# Antibody Fv designs against a coil containing protein from unclassified Caudoviricetes

Target sequence: MSEYYLKVTHIPTGKVVAITETSTEEDLPNLQDICTKFGEDKLQYLELVTAVGSVTIPVNVLKACTISLNEVKDEK

Starting Fv, numbered sequentially along each chain: VH: QVQLVQSGAEVKKPGSSVKVSCKASGGTNDINVDSWVRQAPGQGLEWMGGIIIATGQANYAQKFQGRVTITADESTSTAYMELSSLRSEDTAVYYCARIDQTIKSLAFWGQGTLVTVSS VL: DIVMTQSPDSLAVSLGERATINCKSSQSLFKKKSKRNYLAWYQQKPGQPPKLLIYWASNRLSGVPDRFSGSGSGTDFTLTISSLQAEDVAVYYCQQSYTSLYTFGQGTKVEIK

Predicted structure:
């Protein structure tokens, strides 16, 4: 079963700011919607659930980031 | 396959700190989340906290909040757990373990690091 | 915190007989979105790190003998060893990953009678 996640990377530093917990294909439309709204500059902030808690990224930081939608690779 | 190798055993005095390392090798997953779990002699497993290697974001069990710090160095694929203000009841084997994200369970374990706290 | 309670604390079972270990969580471990119970079982032998046996309550990890099975849902879970072997003498732990603050049960020691 494929799982997916979002990765937020700060462009000026190259640092990964956030990685969401992984979710199934059933949630993929929600992840895609976030990416669309980000690309349309419609987010005032982004609150993400990660494997170790929640993180909130304010719009001023978010504007300097990329968001990518990724599939989890099998360890084997 | 993922392998986790921990730093060697340590003997510490009460009131001091210990920092245990956990180096990962193998595997191709780029979203690594590691946990620290300890086990006192003859006792059960106790989860201490976890960390997302790439971001450095960490969480802690309430019991250890304020005494434990978990950090990571992504460039060397190494996580660290530091426990401060050591007491005799902190004598335990400390394990690092990595989640397999496809099954959401601790599938890969280090060999353990014995920390002995005595005067 | 989600409290995980195992029963019994120890049990002695004759070789070839069934061993049954129960685990109860203080709240449901079932997530509707994923349709999974976030419950895992681990085996630990003396001097060794724990080994994952069962994930998502009932899924056997590759390489784990088929005499090990997990069942249950919500708050009540069971690990069954259908025909106990000498190498199965160990302490068994349940663990929840429903929240990001994982917790383990206290452990169940399995011995040969």

All structures and effects described here were predicted by computation rather than measured.

## Light K33R

Light K33R was predicted to preserve the affinity of the starting Fv, which remained the template. Like lysine, arginine lay against target D27 and formed a salt bridge with it, suggesting that either positive side chain suited this CDR-L1 position. A new salt bridge between light R36 and target E3 brought no evident benefit.

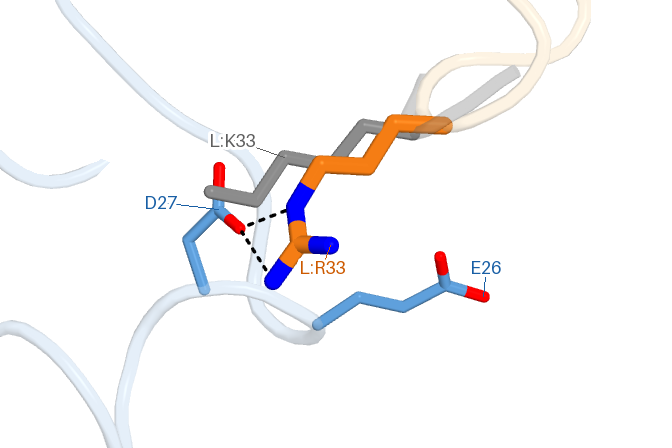
Light K33R is shown near target E26 and D27, with the old side chain gray, the new one orange and target residues blue. Each close-up shows one of several predicted models, with close polar atoms joined by dashes; the text follows the consensus of the predictions, so the two can differ.

## Heavy N59H + light R36G + light S100A

In silico, this design's affinity declined relative to the template. Heavy N59, in CDR-H2, had hydrogen-bonded to the backbone of target V52, whereas histidine only rested against that residue. Light A100 lost serine's contact with target V52, and heavy Q57 lost its hydrogen bond to target T50. Light R36 had hardly been involved, so the loosening around target V52 seemed the likelier cause.

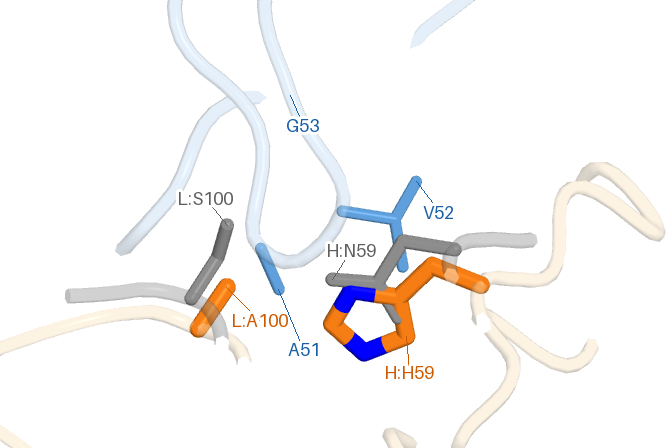
Heavy N59H and light S100A are shown with target A51, V52 and G53.

## Heavy I51L+I52V+K104Q

After these replacements, the Fv was predicted to hold the target far more loosely than the template did. In CDR-H2, heavy I52 had covered target T50, A51 and V52, but the shorter valine reached only V52. In CDR-H3, neutral Q104 lost lysine's salt bridge to target E3 and its hydrogen bonds to target T22. Either loss could have mattered, while heavy position 51 stayed peripheral.

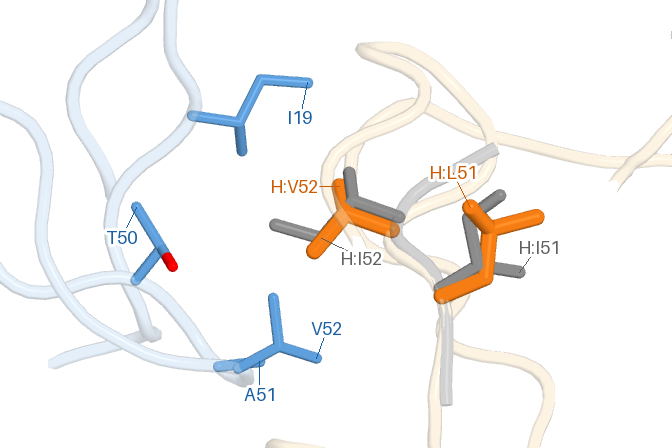
Heavy I52V and I51L are shown with target I19, T50, A51 and V52.

## Heavy N59P

Introduced alone, heavy N59P severely compromised the computed affinity. Proline still touched target V52 but had no donor for the hydrogen bond to its backbone, and its rigid ring may also have strained CDR-H2. Heavy I31 and V33 lost contact with target V72 and A51, respectively.

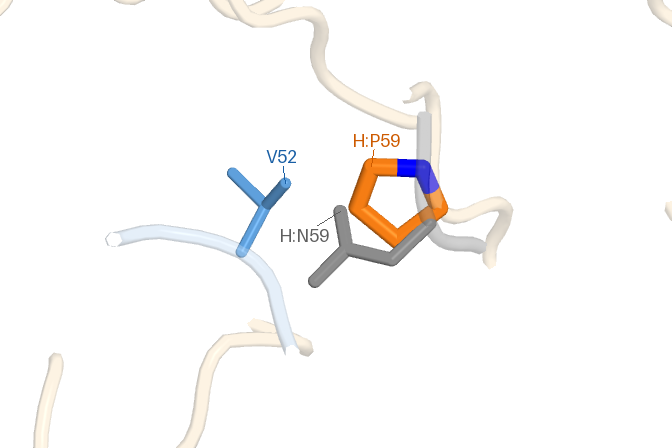
Heavy N59P is shown beside target V52.

## Heavy I31V+T55L+N59G

Upon these replacements, the complex was predicted to form far less readily. Glycine gave up the hydrogen bond to target V52 and nearly all contact with it. Heavy L55 kept target V16 and A18 but lost I19, and heavy V31 traded target I19 for T22. Two patches were disturbed together, so no single replacement could be blamed.

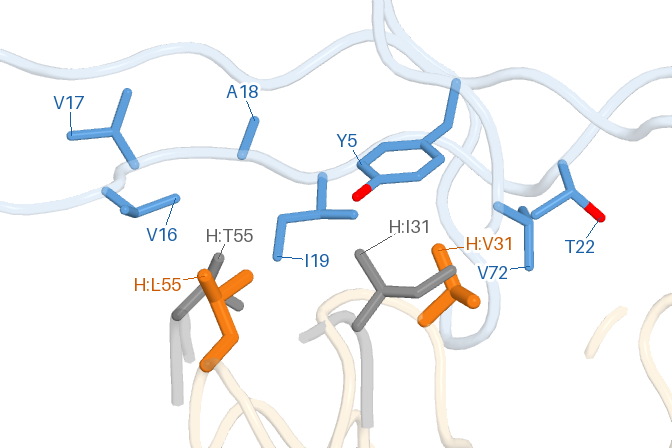
Heavy T55L and I31V are shown with target Y5, V16, A18, I19, T22 and V72.

## Heavy F108H

Carrying heavy F108H, the Fv matched the template in modelled binding strength. Neither ring made a lasting target contact from this CDR-H3 position, which probably explained the tolerance. The template kept phenylalanine.

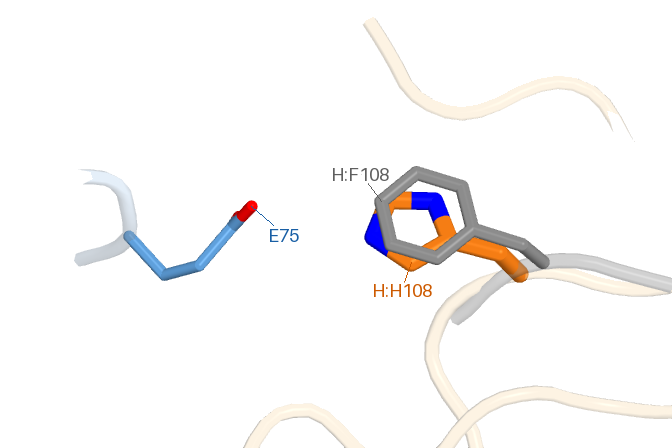
Heavy F108H is shown with target E75.

## Heavy I31L

Heavy I31L was predicted to enhance affinity, and this design became the template. In CDR-H1, isoleucine had nestled against target Y5, I19 and V72. Leucine kept Y5 and V72 and reached T22, which heavy Q101 released, while heavy D30 picked up target I19. Leucine branches farther from the backbone and may have fitted this largely hydrophobic surface better. Valine had touched the same residues in a much poorer combined design, so reaching target T22 was no guarantee.

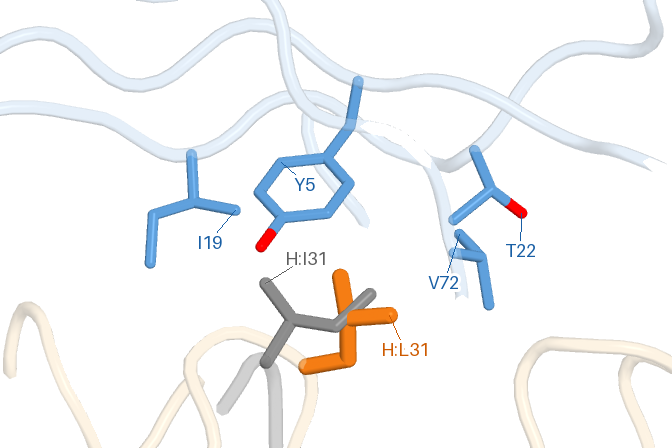
Heavy I31L is shown with target Y5, I19, T22 and V72.

## Heavy N59L

In silico, affinity fell below that of the new template with heavy N59L. Leucine lay against target V52 but could not hydrogen-bond to its backbone, and heavy I52 lost target A51. A new hydrogen bond from light S100 to the backbone of target A51 apparently did not compensate. As with proline, nonpolar contact seemed a poor substitute for asparagine's amide.

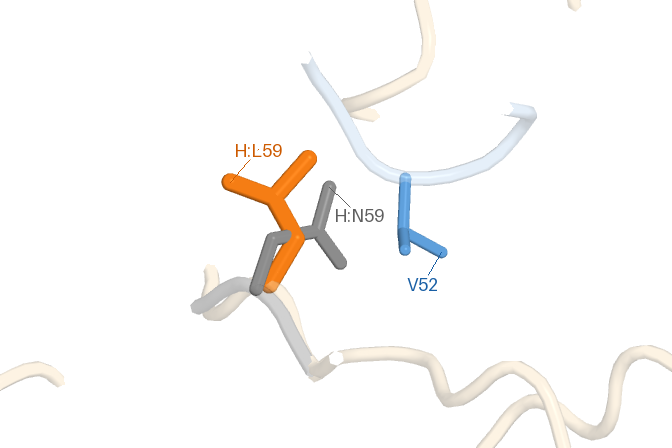
Heavy N59L is shown beside target V52.

## Heavy T28N+I99R+D100H

After these replacements, the Fv was expected to grip the target more tightly, and all three entered the template. None of the original residues had a persistent target contact, and neither did heavy N28 or H100. Heavy R99, however, formed a salt bridge from CDR-H3 to target E21. Heavy K104 also settled against E21, and heavy Q101 gained contact with target V72 and a hydrogen bond to the backbone of K73. Added positive charge facing target E21 was a plausible explanation, although arginine was never tested alone.

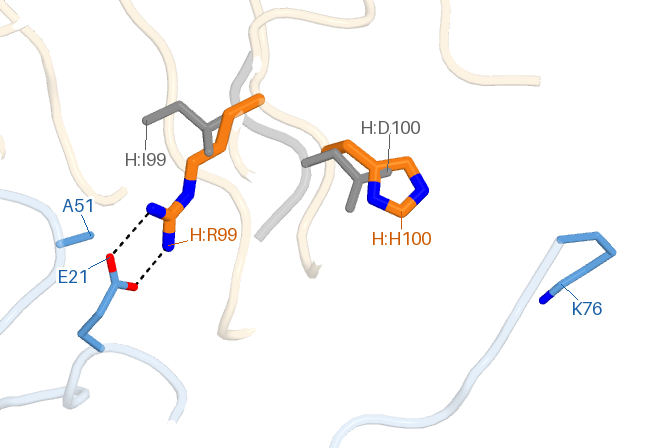
Heavy I99R and D100H are shown with target E21, A51 and K76.

## Heavy V33I+I52N + light S100Q

Introduced together, these replacements gave a much lower predicted affinity. The original residues had all contacted target A51 or V52, and none of their successors did. The Fv shifted on the target, and heavy K104 lost its hydrogen bond to the backbone of target T22. Extra bulk and polarity probably suited this small hydrophobic loop poorly.

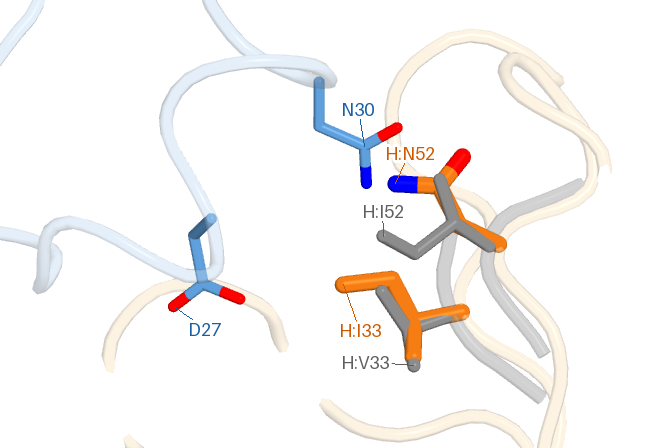
Heavy I52N and V33I are shown near target D27 and N30, with the old binder laid onto the new pose.

## Heavy D30T

Upon heavy D30T, the modelled complex formed less readily. In CDR-H1, aspartate had hydrogen-bonded to target Y5, formed a salt bridge with K7 and leaned on I19. Neutral threonine only grazed target Y5 and I19, suggesting that the carboxylate was needed to engage the tyrosine and lysine together.

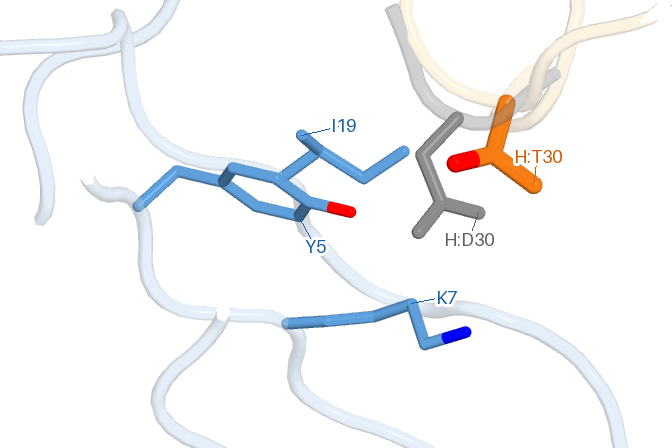
Heavy D30T is shown with target Y5, K7 and I19.

## Heavy A58I

Carrying heavy A58I, the Fv made a far weaker predicted interaction than the template and adopted a different binding orientation. Alanine had only brushed target V52, so lost direct contact did not explain the drop. The bulkier isoleucine may have disturbed CDR-H2 between heavy Q57 and N59, both of which hydrogen-bonded to the target in the template.

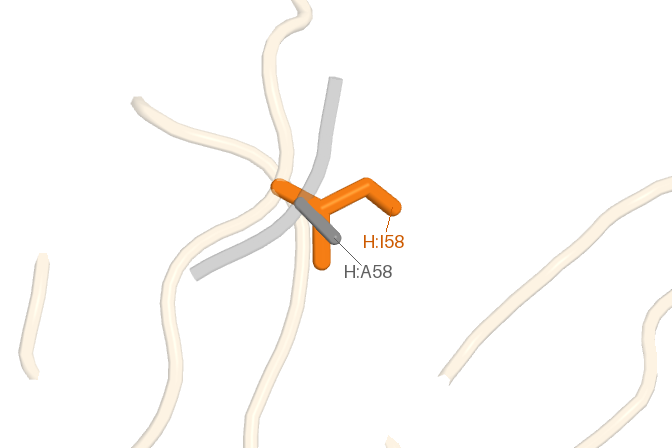
Heavy A58I is shown with the old binder laid onto the new pose and no target residue close enough to draw.

## Heavy L31I+K104A + light S100T

This design was predicted to lower affinity sharply. Alanine removed heavy K104's salt bridge to target E21 and its hydrogen bonds to T22. The Fv moved, heavy I31 left the patch around target Y5, and light T100 met target E26 instead of V52. Isoleucine had occupied that patch in the starting Fv, so the reversion alone seemed unlikely to explain the displacement.

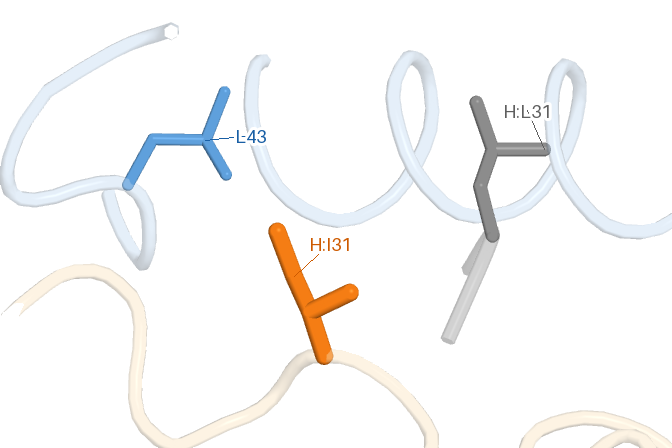
Heavy L31I is shown near target L43, with the old binder laid onto the new pose.

## Heavy V33M+A58H+N59M

In silico, this design's affinity declined against the template. Heavy M33 extended valine's contact with target A51 to V52, and heavy H58 remained marginal. Heavy M59 touched target V52 without the backbone hydrogen bond, a loss shared by every replacement of N59 so far and a plausible contributor here.

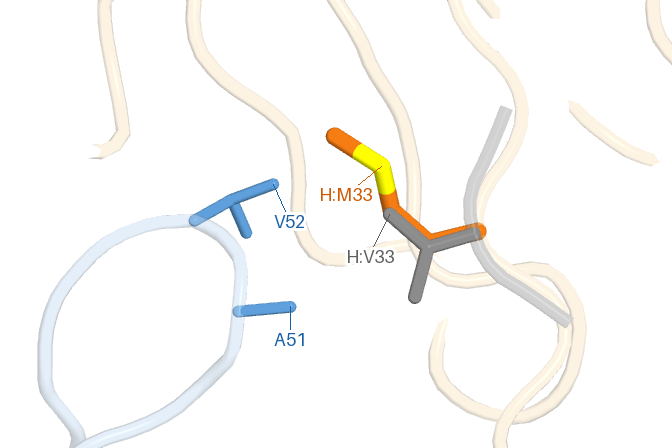
Heavy V33M is shown with target A51 and V52.

## Heavy L31W+N59F+K104Y

After these replacements, the Fv was predicted to hold on far more loosely. It could not be placed reliably on the target, so the new contacts were unknown. Large aromatics had displaced the leucine at target Y5, the asparagine at V52 and the lysine at E21 and T22, possibly combining crowding with lost polar bonds.

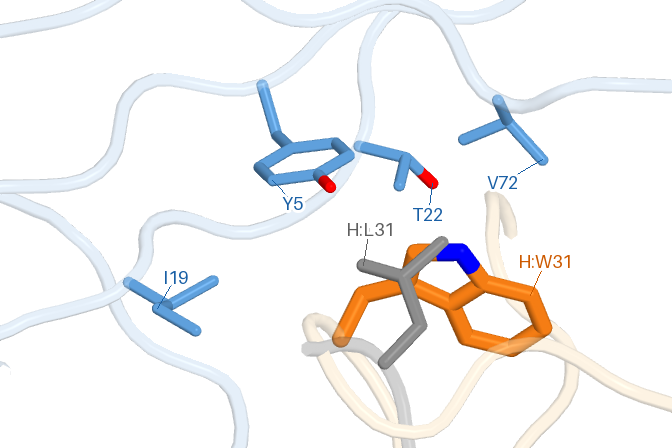
Heavy L31W is shown with target Y5, I19, T22 and V72.

## Light R36K

Introduced into CDR-L1, light R36K conserved the computed affinity, and the template was unchanged. Neither positive side chain engaged the target consistently. Heavy K104 lost its salt bridge to target E21 without evident cost, hinting that this bridge was dispensable with heavy R99 present.

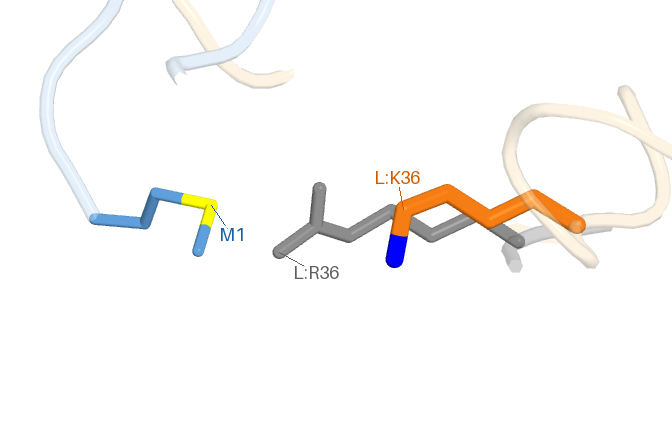
Light R36K is shown with target M1.

## Heavy T55W+A58W + light K33N

Upon these replacements, the complex was expected to form much less readily. Heavy W55 added target V17 and T50 to threonine's contacts, but the Fv shifted and heavy V33 lost target A51. Heavy W58 hardly reached the target, and light N33 reduced the salt bridge with target D27 to a hydrogen bond. Bulk in CDR-H2, lost charge or both may have outweighed the wider contact.

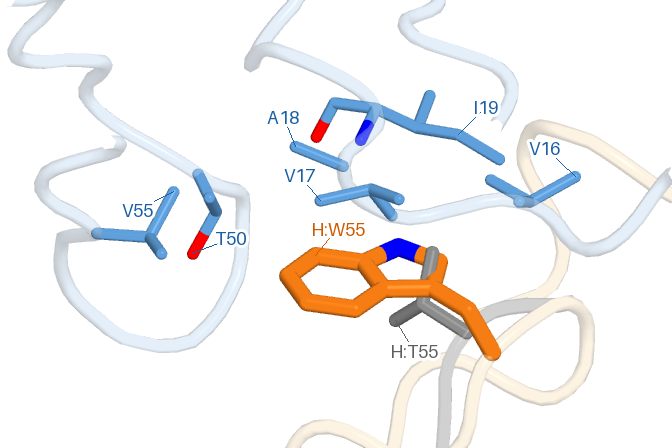
Heavy T55W is shown with target V16, V17, A18, I19, T50 and V55.

## Heavy Q101F

Carrying heavy Q101F, the Fv had a far weaker predicted interaction than the template, and no trustworthy placement emerged. Glutamine had rested on target V72 and hydrogen-bonded to the backbone of K73. Phenylalanine has no such side-chain donor and may also have been too bulky.

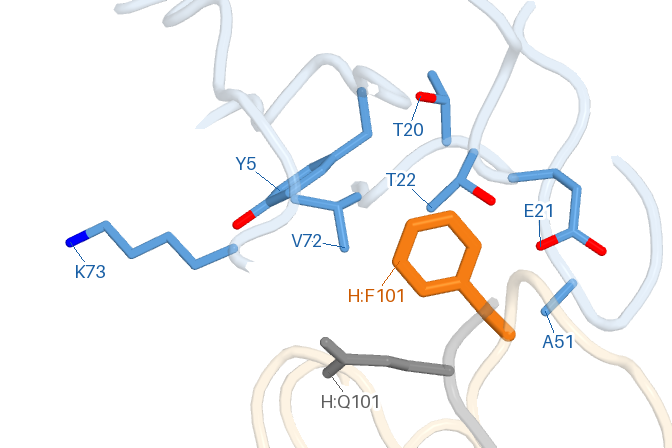
Heavy Q101F is shown near target T22, V72 and K73, with the variant laid onto the earlier design's pose.

## What the predictions favored against this target

The best design carried heavy T28N+I31L+I99R+D100H with the original light chain. Its interface was confidently modelled, and its predicted binding was far better than that of the starting Fv.

Final sequence: VH: QVQLVQSGAEVKKPGSSVKVSCKASGGNNDLNVDSWVRQAPGQGLEWMGGIIIATGQANYAQKFQGRVTITADESTSTAYMELSSLRSEDTAVYYCARRHQTIKSLAFWGQGTLVTVSS VL: DIVMTQSPDSLAVSLGERATINCKSSQSLFKKKSKRNYLAWYQQKPGQPPKLLIYWASNRLSGVPDRFSGSGSGTDFTLTISSLQAEDVAVYYCQQSYTSLYTFGQGTKVEIK

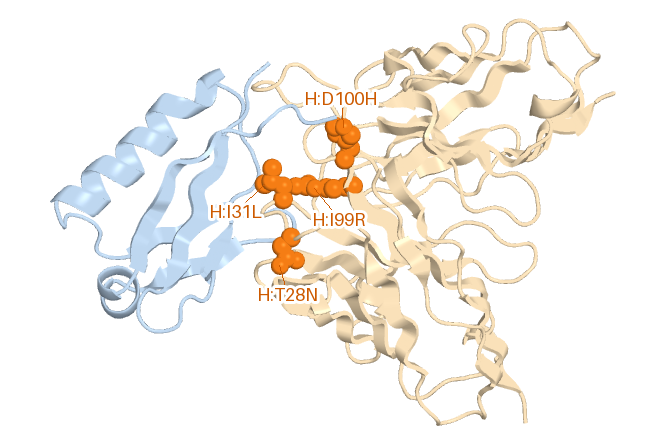
The final complex is shown with the target pale blue, the binder pale orange and side chains that differ from the start as orange spheres.

The predictions favored modest side chains on the target's hydrophobic patches. Heavy L31 covered target Y5, T22 and V72, and heavy T55 covered target V16, A18 and I19. Heavy V33 and I52, with light S100, enclosed target A51 and V52.

Around these patches, they favored amides able to bond to the target backbone: heavy N59 at V52, Q57 at S54 and Q101 at K73. Charges were best matched, with heavy D30 facing target K7 and Y5, heavy R99 and K104 facing target E21, and lysine or arginine at light 33 facing target D27. Heavy K104 also supplied hydrogen bonds to target T22.

The changes to avoid, on these predictions, were replacing heavy N59, neutralizing heavy D30, enlarging heavy A58 and putting phenylalanine at heavy 101. Designs that replaced heavy I52 or K104, or added several aromatics, also fared badly, though those changes were only seen in combination.